# Substitutions in a minibinder against a redoxin domain-containing protein

The target is a redoxin domain-containing protein from Gammaproteobacteria.

Target sequence: MGDWKMVIVYRGEHCPLCTNYLNEIEKYKNDFIKLGIDIIAVSADDRAQVHEHSKKLSITYPIAHGMKAGHMMRLGLYISMPRVKPDGMSETDHVFSEPALFIINSEGRVQIIDISNAPFARPDINSILSGIKFIRENNYPIRGTYNVRLNYE

Starting binder sequence: MKLRVKVGDLVLTVDVDNPEDRRKANKVLNEKYPEHIAKDKDIDPAALVLVLLIFAASRGGEVTLE

A model of the two together, with the target as the first chain:
């Protein structure tokens, strides 16, 4: 369908802000499709947790499960331990990634990356959509690629 | 980092930090999965980790660390 992929990394079913964001992204799905972008979400939840979460979601794009801490570390993601809720129960049963967004272009390169350590810090969807349009229309280069080994600060 | 991908009969081991392993994995993905469209022989390590997770999840497989 699309030749680029937008991968939404989210905290999991225990995160209401993530649920809201995933549902909000759905409202823009057709705009992303027009720009050649397929959307997929992924978390550290297991298959059963994603199934239960899907009952609260109003989305048509796919959700992947099973991201592990090692994957998160390799991706440079911030990893959190679950907190204890007011009722004394843990919010989930596994470590999980804080939010991130990866846009992978048709050459297999990461075109846009956003990494956050908090559920309330995530990209504005309209801004991402406008950015992709600008990039594809103007062949705007991938930024943030300076690779230097620095021994100082 | 070495990943083991297991989907049906397919078993693939990929060191995502090894460029040759990344090219081989990308070739397999391009041959087997029409939805995978990364046409360059190279694929970024982060992109490959994500694509493998997505592929395995969509087909009832798994991606484990070695």
């Amino acid at each position: 369908m699309g030749d680029w992929k937008m991968v939404i990394v989210y905290r999991g079913e225990h995160c209401p802000l993530c649920t809201n964001y995933l549902n909000e992204i759905e409202k823009y799905k057709n705009d992303f499709i027009k720009l050649g972008i397929d959307i997929i979400a992924v978390s550290a939840d297991d298959r059963a947790q994603v199934h239960e979460h899907s009952k609260k979601l109003s989305i048509t794009y796919p959700i992947a499960h099973g991201m592990k801490a090692g994957h998160m570390m390799r991706l440079g993601l911030y990893i959190s331990m679950p907190r204890v809720k007011p009722d004394g129960m843990s919010e989930t049963d596994h470590v999980f990634s804080e939010p991130a967004l990866f846009i992978i272009n048709s050459e297999g390169r990461v075109q846009i990356i956003d990494i956050s350590n908090a559920p309330f810090a995530r990209p504005d969807i309209n801004s991402i959509l406008s950015g992709i349009k600008f990039i594809r229309e103007n062949n705007y280069p991938i930024r943030g690629t300076y690779n230097v080994r620095l021994n100082y600060e | 980092m070495k990943l083991r991908v297991k989907v049906g009969d397919l078993v693939l081991t990929v060191d995502v930090d090894n460029p040759e392993d990344r090219r081989k994995a990308n070739k397999v993905l391009n041959e087997k999965y029409p939805e995978h469209i990364a046409k360059d022989k190279d694929i970024d390590p982060a992109a490959l980790v994500l694509v493998l997770l997505i592929f395995a999840a969509s087909r009832g497989g798994e991606v484990t660390l070695e």

All structures and effects on binding described here are computational predictions, not measurements.

1. The binder mutant Leu65Asn is classified as affinity-enhancing by prediction. Leu65, in the third strand, rests against target Gly70, whereas asparagine only grazes target Gly70 and His71. A polar side chain may suit this spot better, although such light contacts do not explain the gain. This mutant replaces the starting design as the reference.

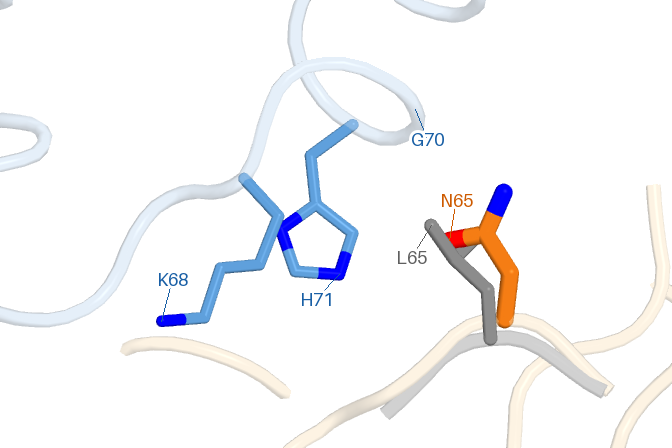
Leu65Asn near target Lys68, Gly70 and His71, with the old side chain gray, the new one orange and target residues blue. Dashes in these pictures mark polar contacts in a single prediction; the text goes by what most predictions agree on, which may be fewer bonds.

2. Val49Ile/Leu53Tyr, both in the second helix, gives a predicted affinity gain. The longer Ile49 keeps valine's contact with target Leu75 and also reaches Arg74. Tyr53 retains leucine's contact with target Met67, trades Val42 for His71, and adds hydrogen bonds to His71 and the Lys68 backbone. Tyrosine's combination of ring and hydroxyl plausibly suits this partly polar surface, but neither substitution can be credited alone. Both are carried into the reference.

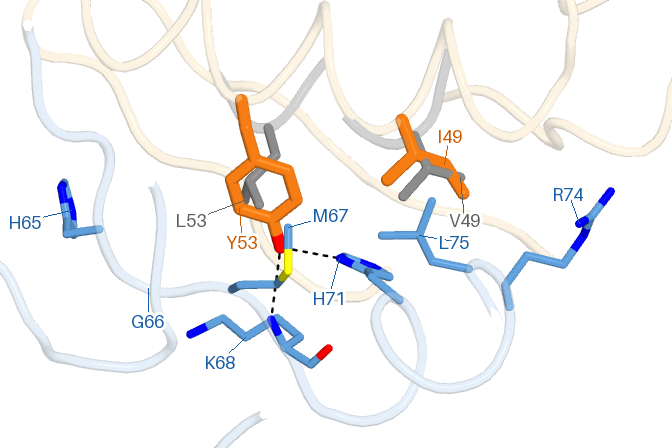
Val49Ile/Leu53Tyr beside target Met67, Lys68, His71, Arg74 and Leu75.

3. With Ala46Ile/Asn65Leu, predicted binding suffers greatly. In the second helix, Ala46 scarcely reaches target Leu75 and Val110, while isoleucine lies against both and against Phe102. In the current reference, Asn65 touches target Lys68 and hydrogen-bonds to His71; leucine offers only a nonpolar contact with His71. The lost bond is a possible cause, and the pair is discarded.

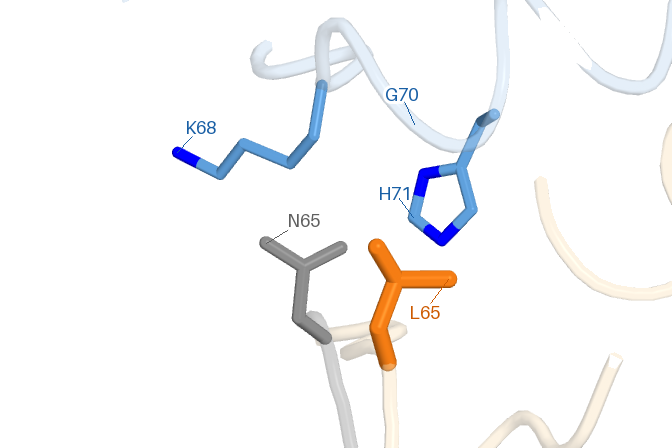
Asn65Leu near target Lys68, Gly70 and His71.

4. The Ala46Ile mutant, modelled with the target, seems no different as a binder. Isoleucine again meets target Leu75, Phe102 and Val110, so there appears to be room for it but no reward. Its neutrality points to Asn65Leu as the damaging substitution in mutant 3. The reference keeps Ala46.

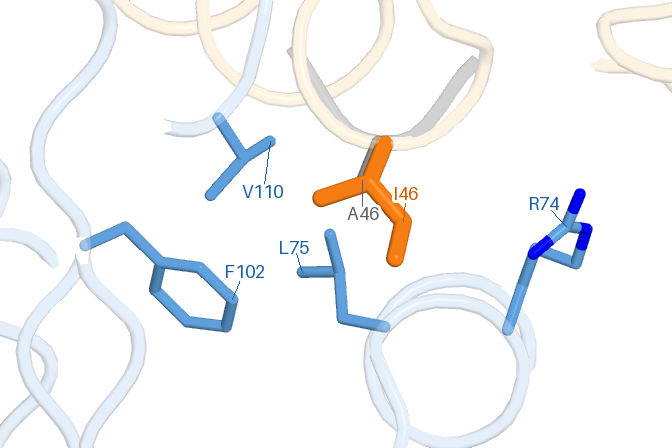
Ala46Ile beside target Arg74, Leu75, Phe102 and Val110.

5. Compared with the reference, the binder carrying Ala47Leu shows a large loss of predicted affinity. Ala47, in the second helix, sits against target Ile104. With leucine, the complex cannot be modelled reliably, so its contacts are unknown. The space may admit only a small side chain, and alanine stays.

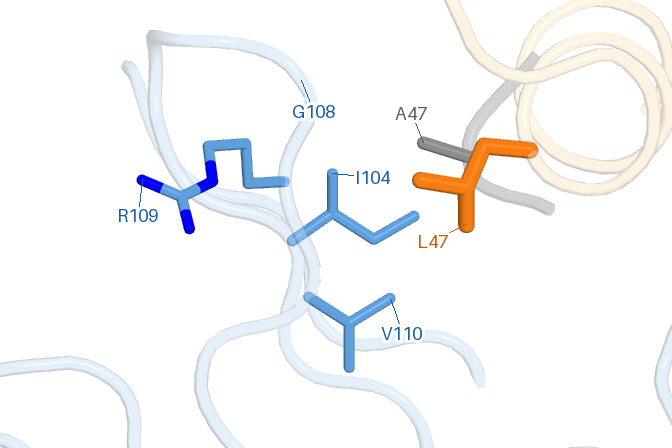
Ala47Leu near target Ile104, Gly108, Arg109 and Val110.

6. His36Gly is predicted to make little difference. Neither side of this loop substitution makes a lasting contact with the target. The neighbouring binder residue Ile37 exchanges target Lys5 and Ile104 for Gly108, suggesting that the loop can shift at little cost. The reference is unchanged.

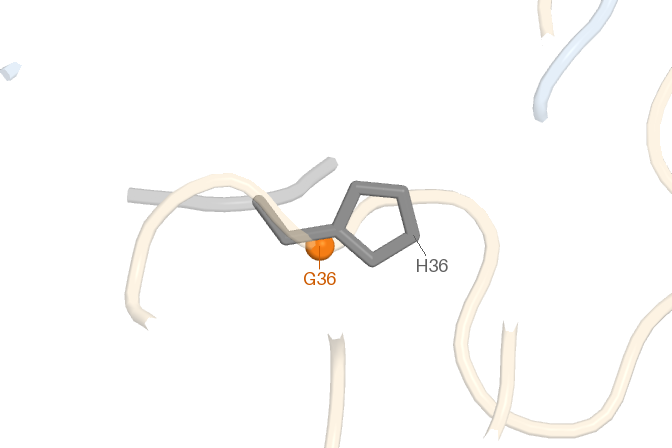
His36Gly, with no target residue close enough to be drawn.

7. The mutant Tyr33Phe/His36Gly is classified as affinity-neutral by prediction. Removing the hydroxyl at loop position 33 alters no direct interaction, since neither ring engages the target consistently. Binder Ile37 again leaves target Lys5 and Ile104, while binder Ala38 meets target Glu107. Neither substitution is kept.

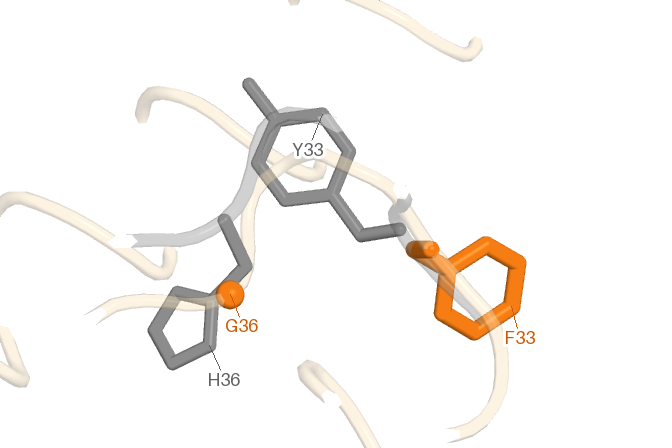
Tyr33Phe/His36Gly, with no target residue within drawing range.

8. Leu3Gln/Leu50Ile gives a large predicted affinity loss. In the first strand, Gln3 replaces leucine's nonpolar contact with target His71 by a hydrogen bond, while binder Asn65 loses its own bond to that histidine. In the second helix, Ile50 touches the same target residues as leucine: Val7, Leu75, Phe102 and Ile104. Disturbed bonding at His71 or a poorer fit of the β-branched isoleucine could be responsible. Both leucines are retained.

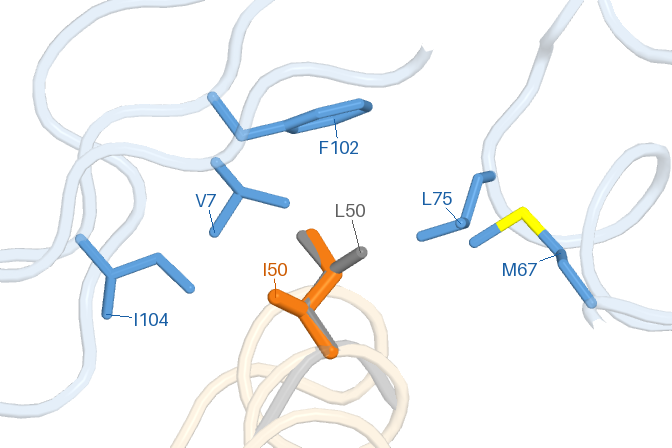
Leu50Ile among target Val7, Met67, Leu75, Phe102 and Ile104.

9. With Arg59Lys, predicted binding is essentially unaffected. This substitution in the second helix preserves the positive charge, and neither residue has a stable partner on the target. The reference keeps arginine.

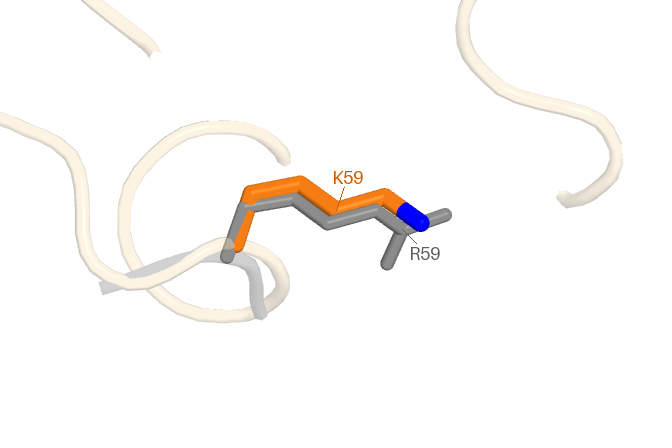
Arg59Lys, with no target residue near enough to show.

10. The Ala47Val mutant, modelled with the target, seems a much weaker binder. Valine touches target Gly108 in place of Ile104. Nearby, binder Asp44 loses its backbone hydrogen bond to target Gly108, and binder Lys41 loses its salt bridge to target Glu107. Together with mutant 5, this suggests that extra bulk at position 47 pushes the binder's loop out of place. Alanine is retained.

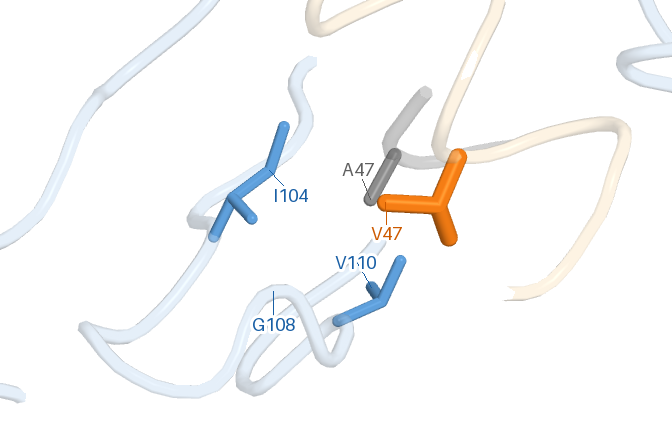
Ala47Val near target Ile104, Gly108 and Val110.

11. Compared with the reference, the binder carrying Asp44Glu shows no real change in predicted affinity. Asp44, in the loop before the second helix, hydrogen-bonds to the backbones of target Gly108 and Val110 and forms a salt bridge with Arg109. Glutamate keeps both hydrogen bonds and still touches Arg109, but loses the salt bridge, which therefore appears dispensable. Asp44 stays.

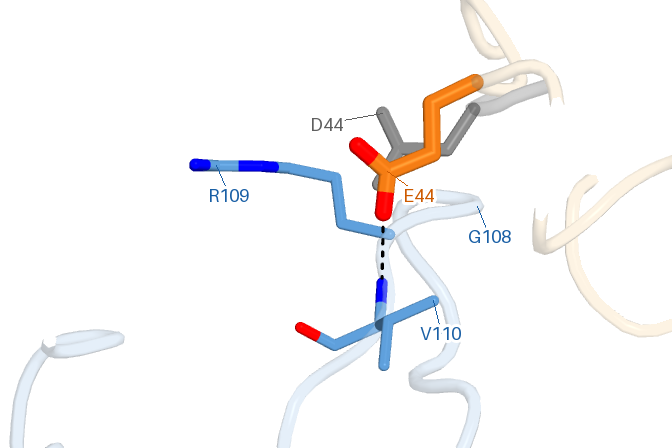
Asp44Glu beside target Gly108, Arg109 and Val110.

12. Asp44Leu/Tyr53Met is predicted to impair binding severely. Leu44 preserves the backbone bond to target Gly108 and the contact with Arg109, but loses the salt bridge and the bond to Val110. Met53 still lies against target Met67 and His71, without tyrosine's hydrogen bonds to Lys68 and His71. Both substitutions remove polar interactions, so either could contribute. The pair is discarded.

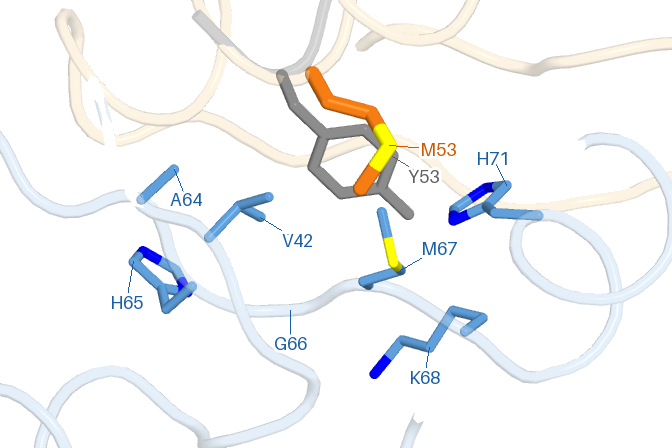
Tyr53Met near target Met67, Lys68 and His71.

13. The mutant Asp44Thr is classified as affinity-neutral by prediction. Threonine gives up the salt bridge to target Arg109 and the bond to Val110, but keeps the backbone pairing with Gly108 and adds a further hydrogen bond there. Position 44 thus seems not to need a charge. This casts suspicion on Tyr53Met in mutant 12, although leucine may be less acceptable than polar threonine. The reference is unchanged.

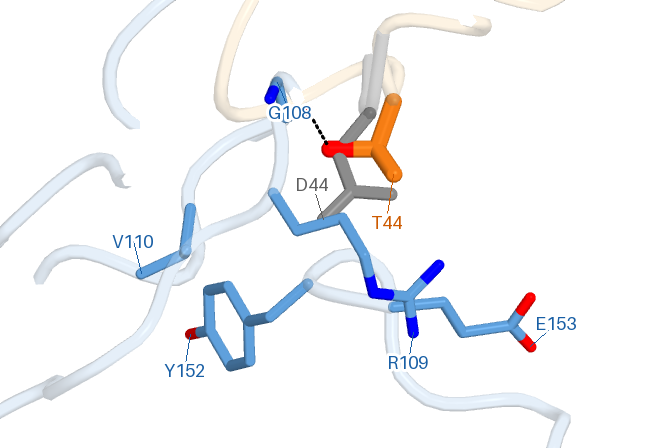
Asp44Thr beside target Gly108, Arg109 and Val110.

14. Asp42Trp/Tyr53His gives a large predicted affinity loss. The loop residue Asp42 makes a backbone hydrogen bond to target Arg109, whereas tryptophan simply rests against it. The shorter His53 keeps the contact with target Met67 and the bond to His71, but not the bond to the Lys68 backbone. Salt bridges from binder Lys41 to target Glu107 and from binder Glu62 to target Arg47 also disappear. Both mutants that replace Tyr53 lose the Lys68 bond, which hints at its value, but each carries a second substitution. Asp42 and Tyr53 remain.

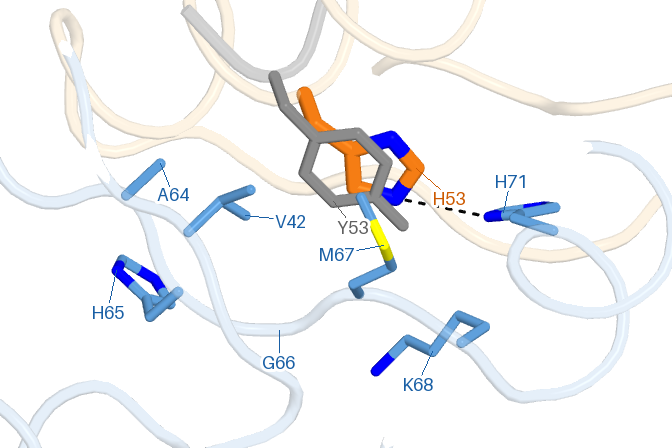
Tyr53His near target Met67, Lys68 and His71.

15. With Val16Trp, predicted binding suffers greatly. Val16 lies in a loop and only brushes target Arg74. No dependable model of the complex emerges with tryptophan, so the cause is uncertain; the large ring may crowd the interface or disturb the binder itself. Valine is kept.

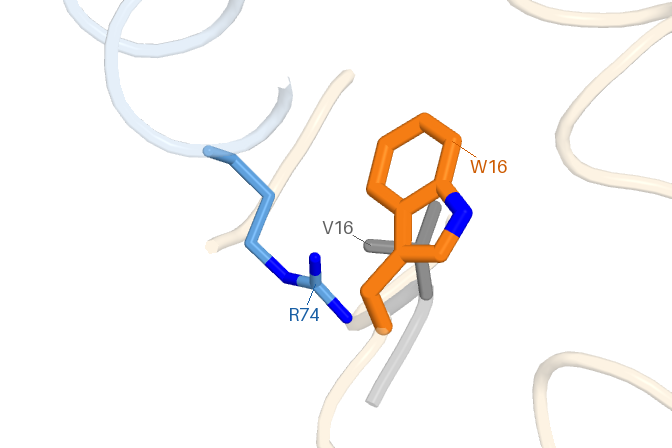
Val16Trp laid onto the earlier design's pose, beside target Arg74.

16. The Gly60Val mutant, modelled with the target, seems a much weaker binder. Gly60, in the loop after the second helix, makes a backbone hydrogen bond to target Arg47, which valine hardly touches. Glycine allows backbone angles that valine disfavors, and the loop may need them to meet the arginine. Gly60 stays.

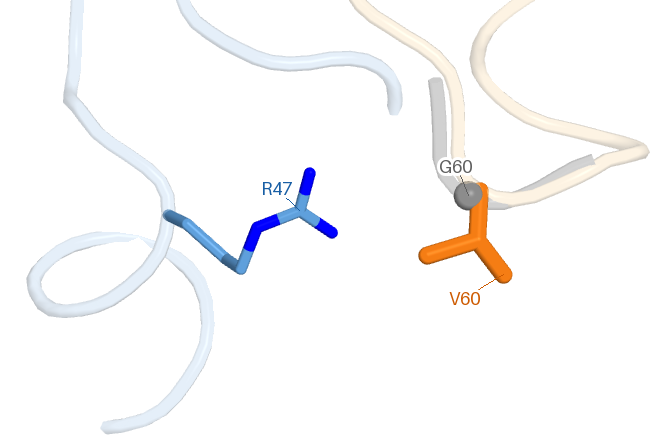
Gly60Val beside target Arg47.

17. Compared with the reference, the binder carrying Val16Asp shows a large loss of predicted affinity. Aspartate turns valine's glancing contact with target Arg74 into close packing and a salt bridge, so the contacts do not account for the result. Since tryptophan also fares badly, a compact nonpolar residue may be needed here to support the binder's own structure. The substitution is discarded.

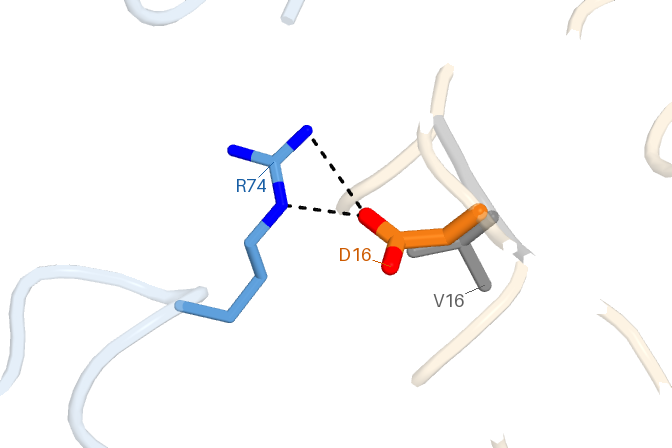
Val16Asp beside target Arg74.

The best design overall is mutant 2, which carries Val49Ile/Leu53Tyr/Leu65Asn. Its interface is modelled with confidence, and its predicted binding is far better than that of the starting design.

Final binder sequence: MKLRVKVGDLVLTVDVDNPEDRRKANKVLNEKYPEHIAKDKDIDPAALILVLYIFAASRGGEVTNE

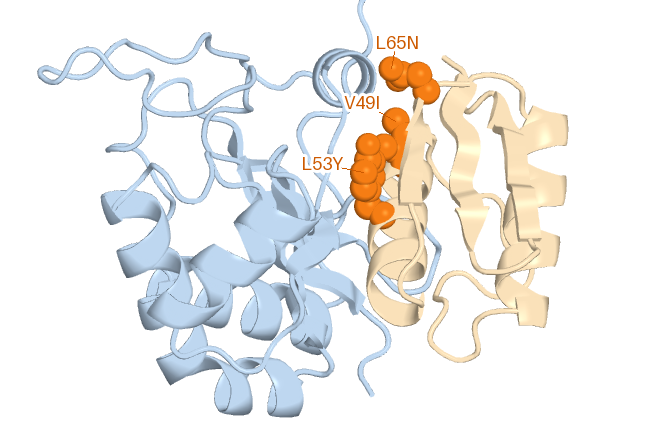
The final complex, with the target pale blue, the binder pale orange and the side chains that differ from the start as orange spheres.

Against this target, the predictions favor a snug nonpolar helix face bordered by hydrogen bonds. Binder Leu50 covers target Val7, Leu75, Phe102 and Ile104, with Ile49 against target Arg74 and Leu75, and a small alanine at binder position 47 against target Ile104. Around target Lys68 and His71, the favored binder residues are polar: asparagine at 65 and, on less direct evidence, tyrosine at 53. Binder position 44 pairs its backbone with target Gly108 and accepts aspartate, glutamate or threonine. Glycine is preferred at binder position 60, facing target Arg47, and valine at 16, near target Arg74.

The predictions argue against enlarging binder positions 47 and 60, restoring leucine at 65, or placing a bulky or acidic residue at 16. The substitutions tried at 33, 36, 46 and 59 offer no expected benefit. Added contacts alone are a poor guide: more packing at 46 leaves predicted affinity unchanged, and a new salt bridge at 16 accompanies a large predicted loss.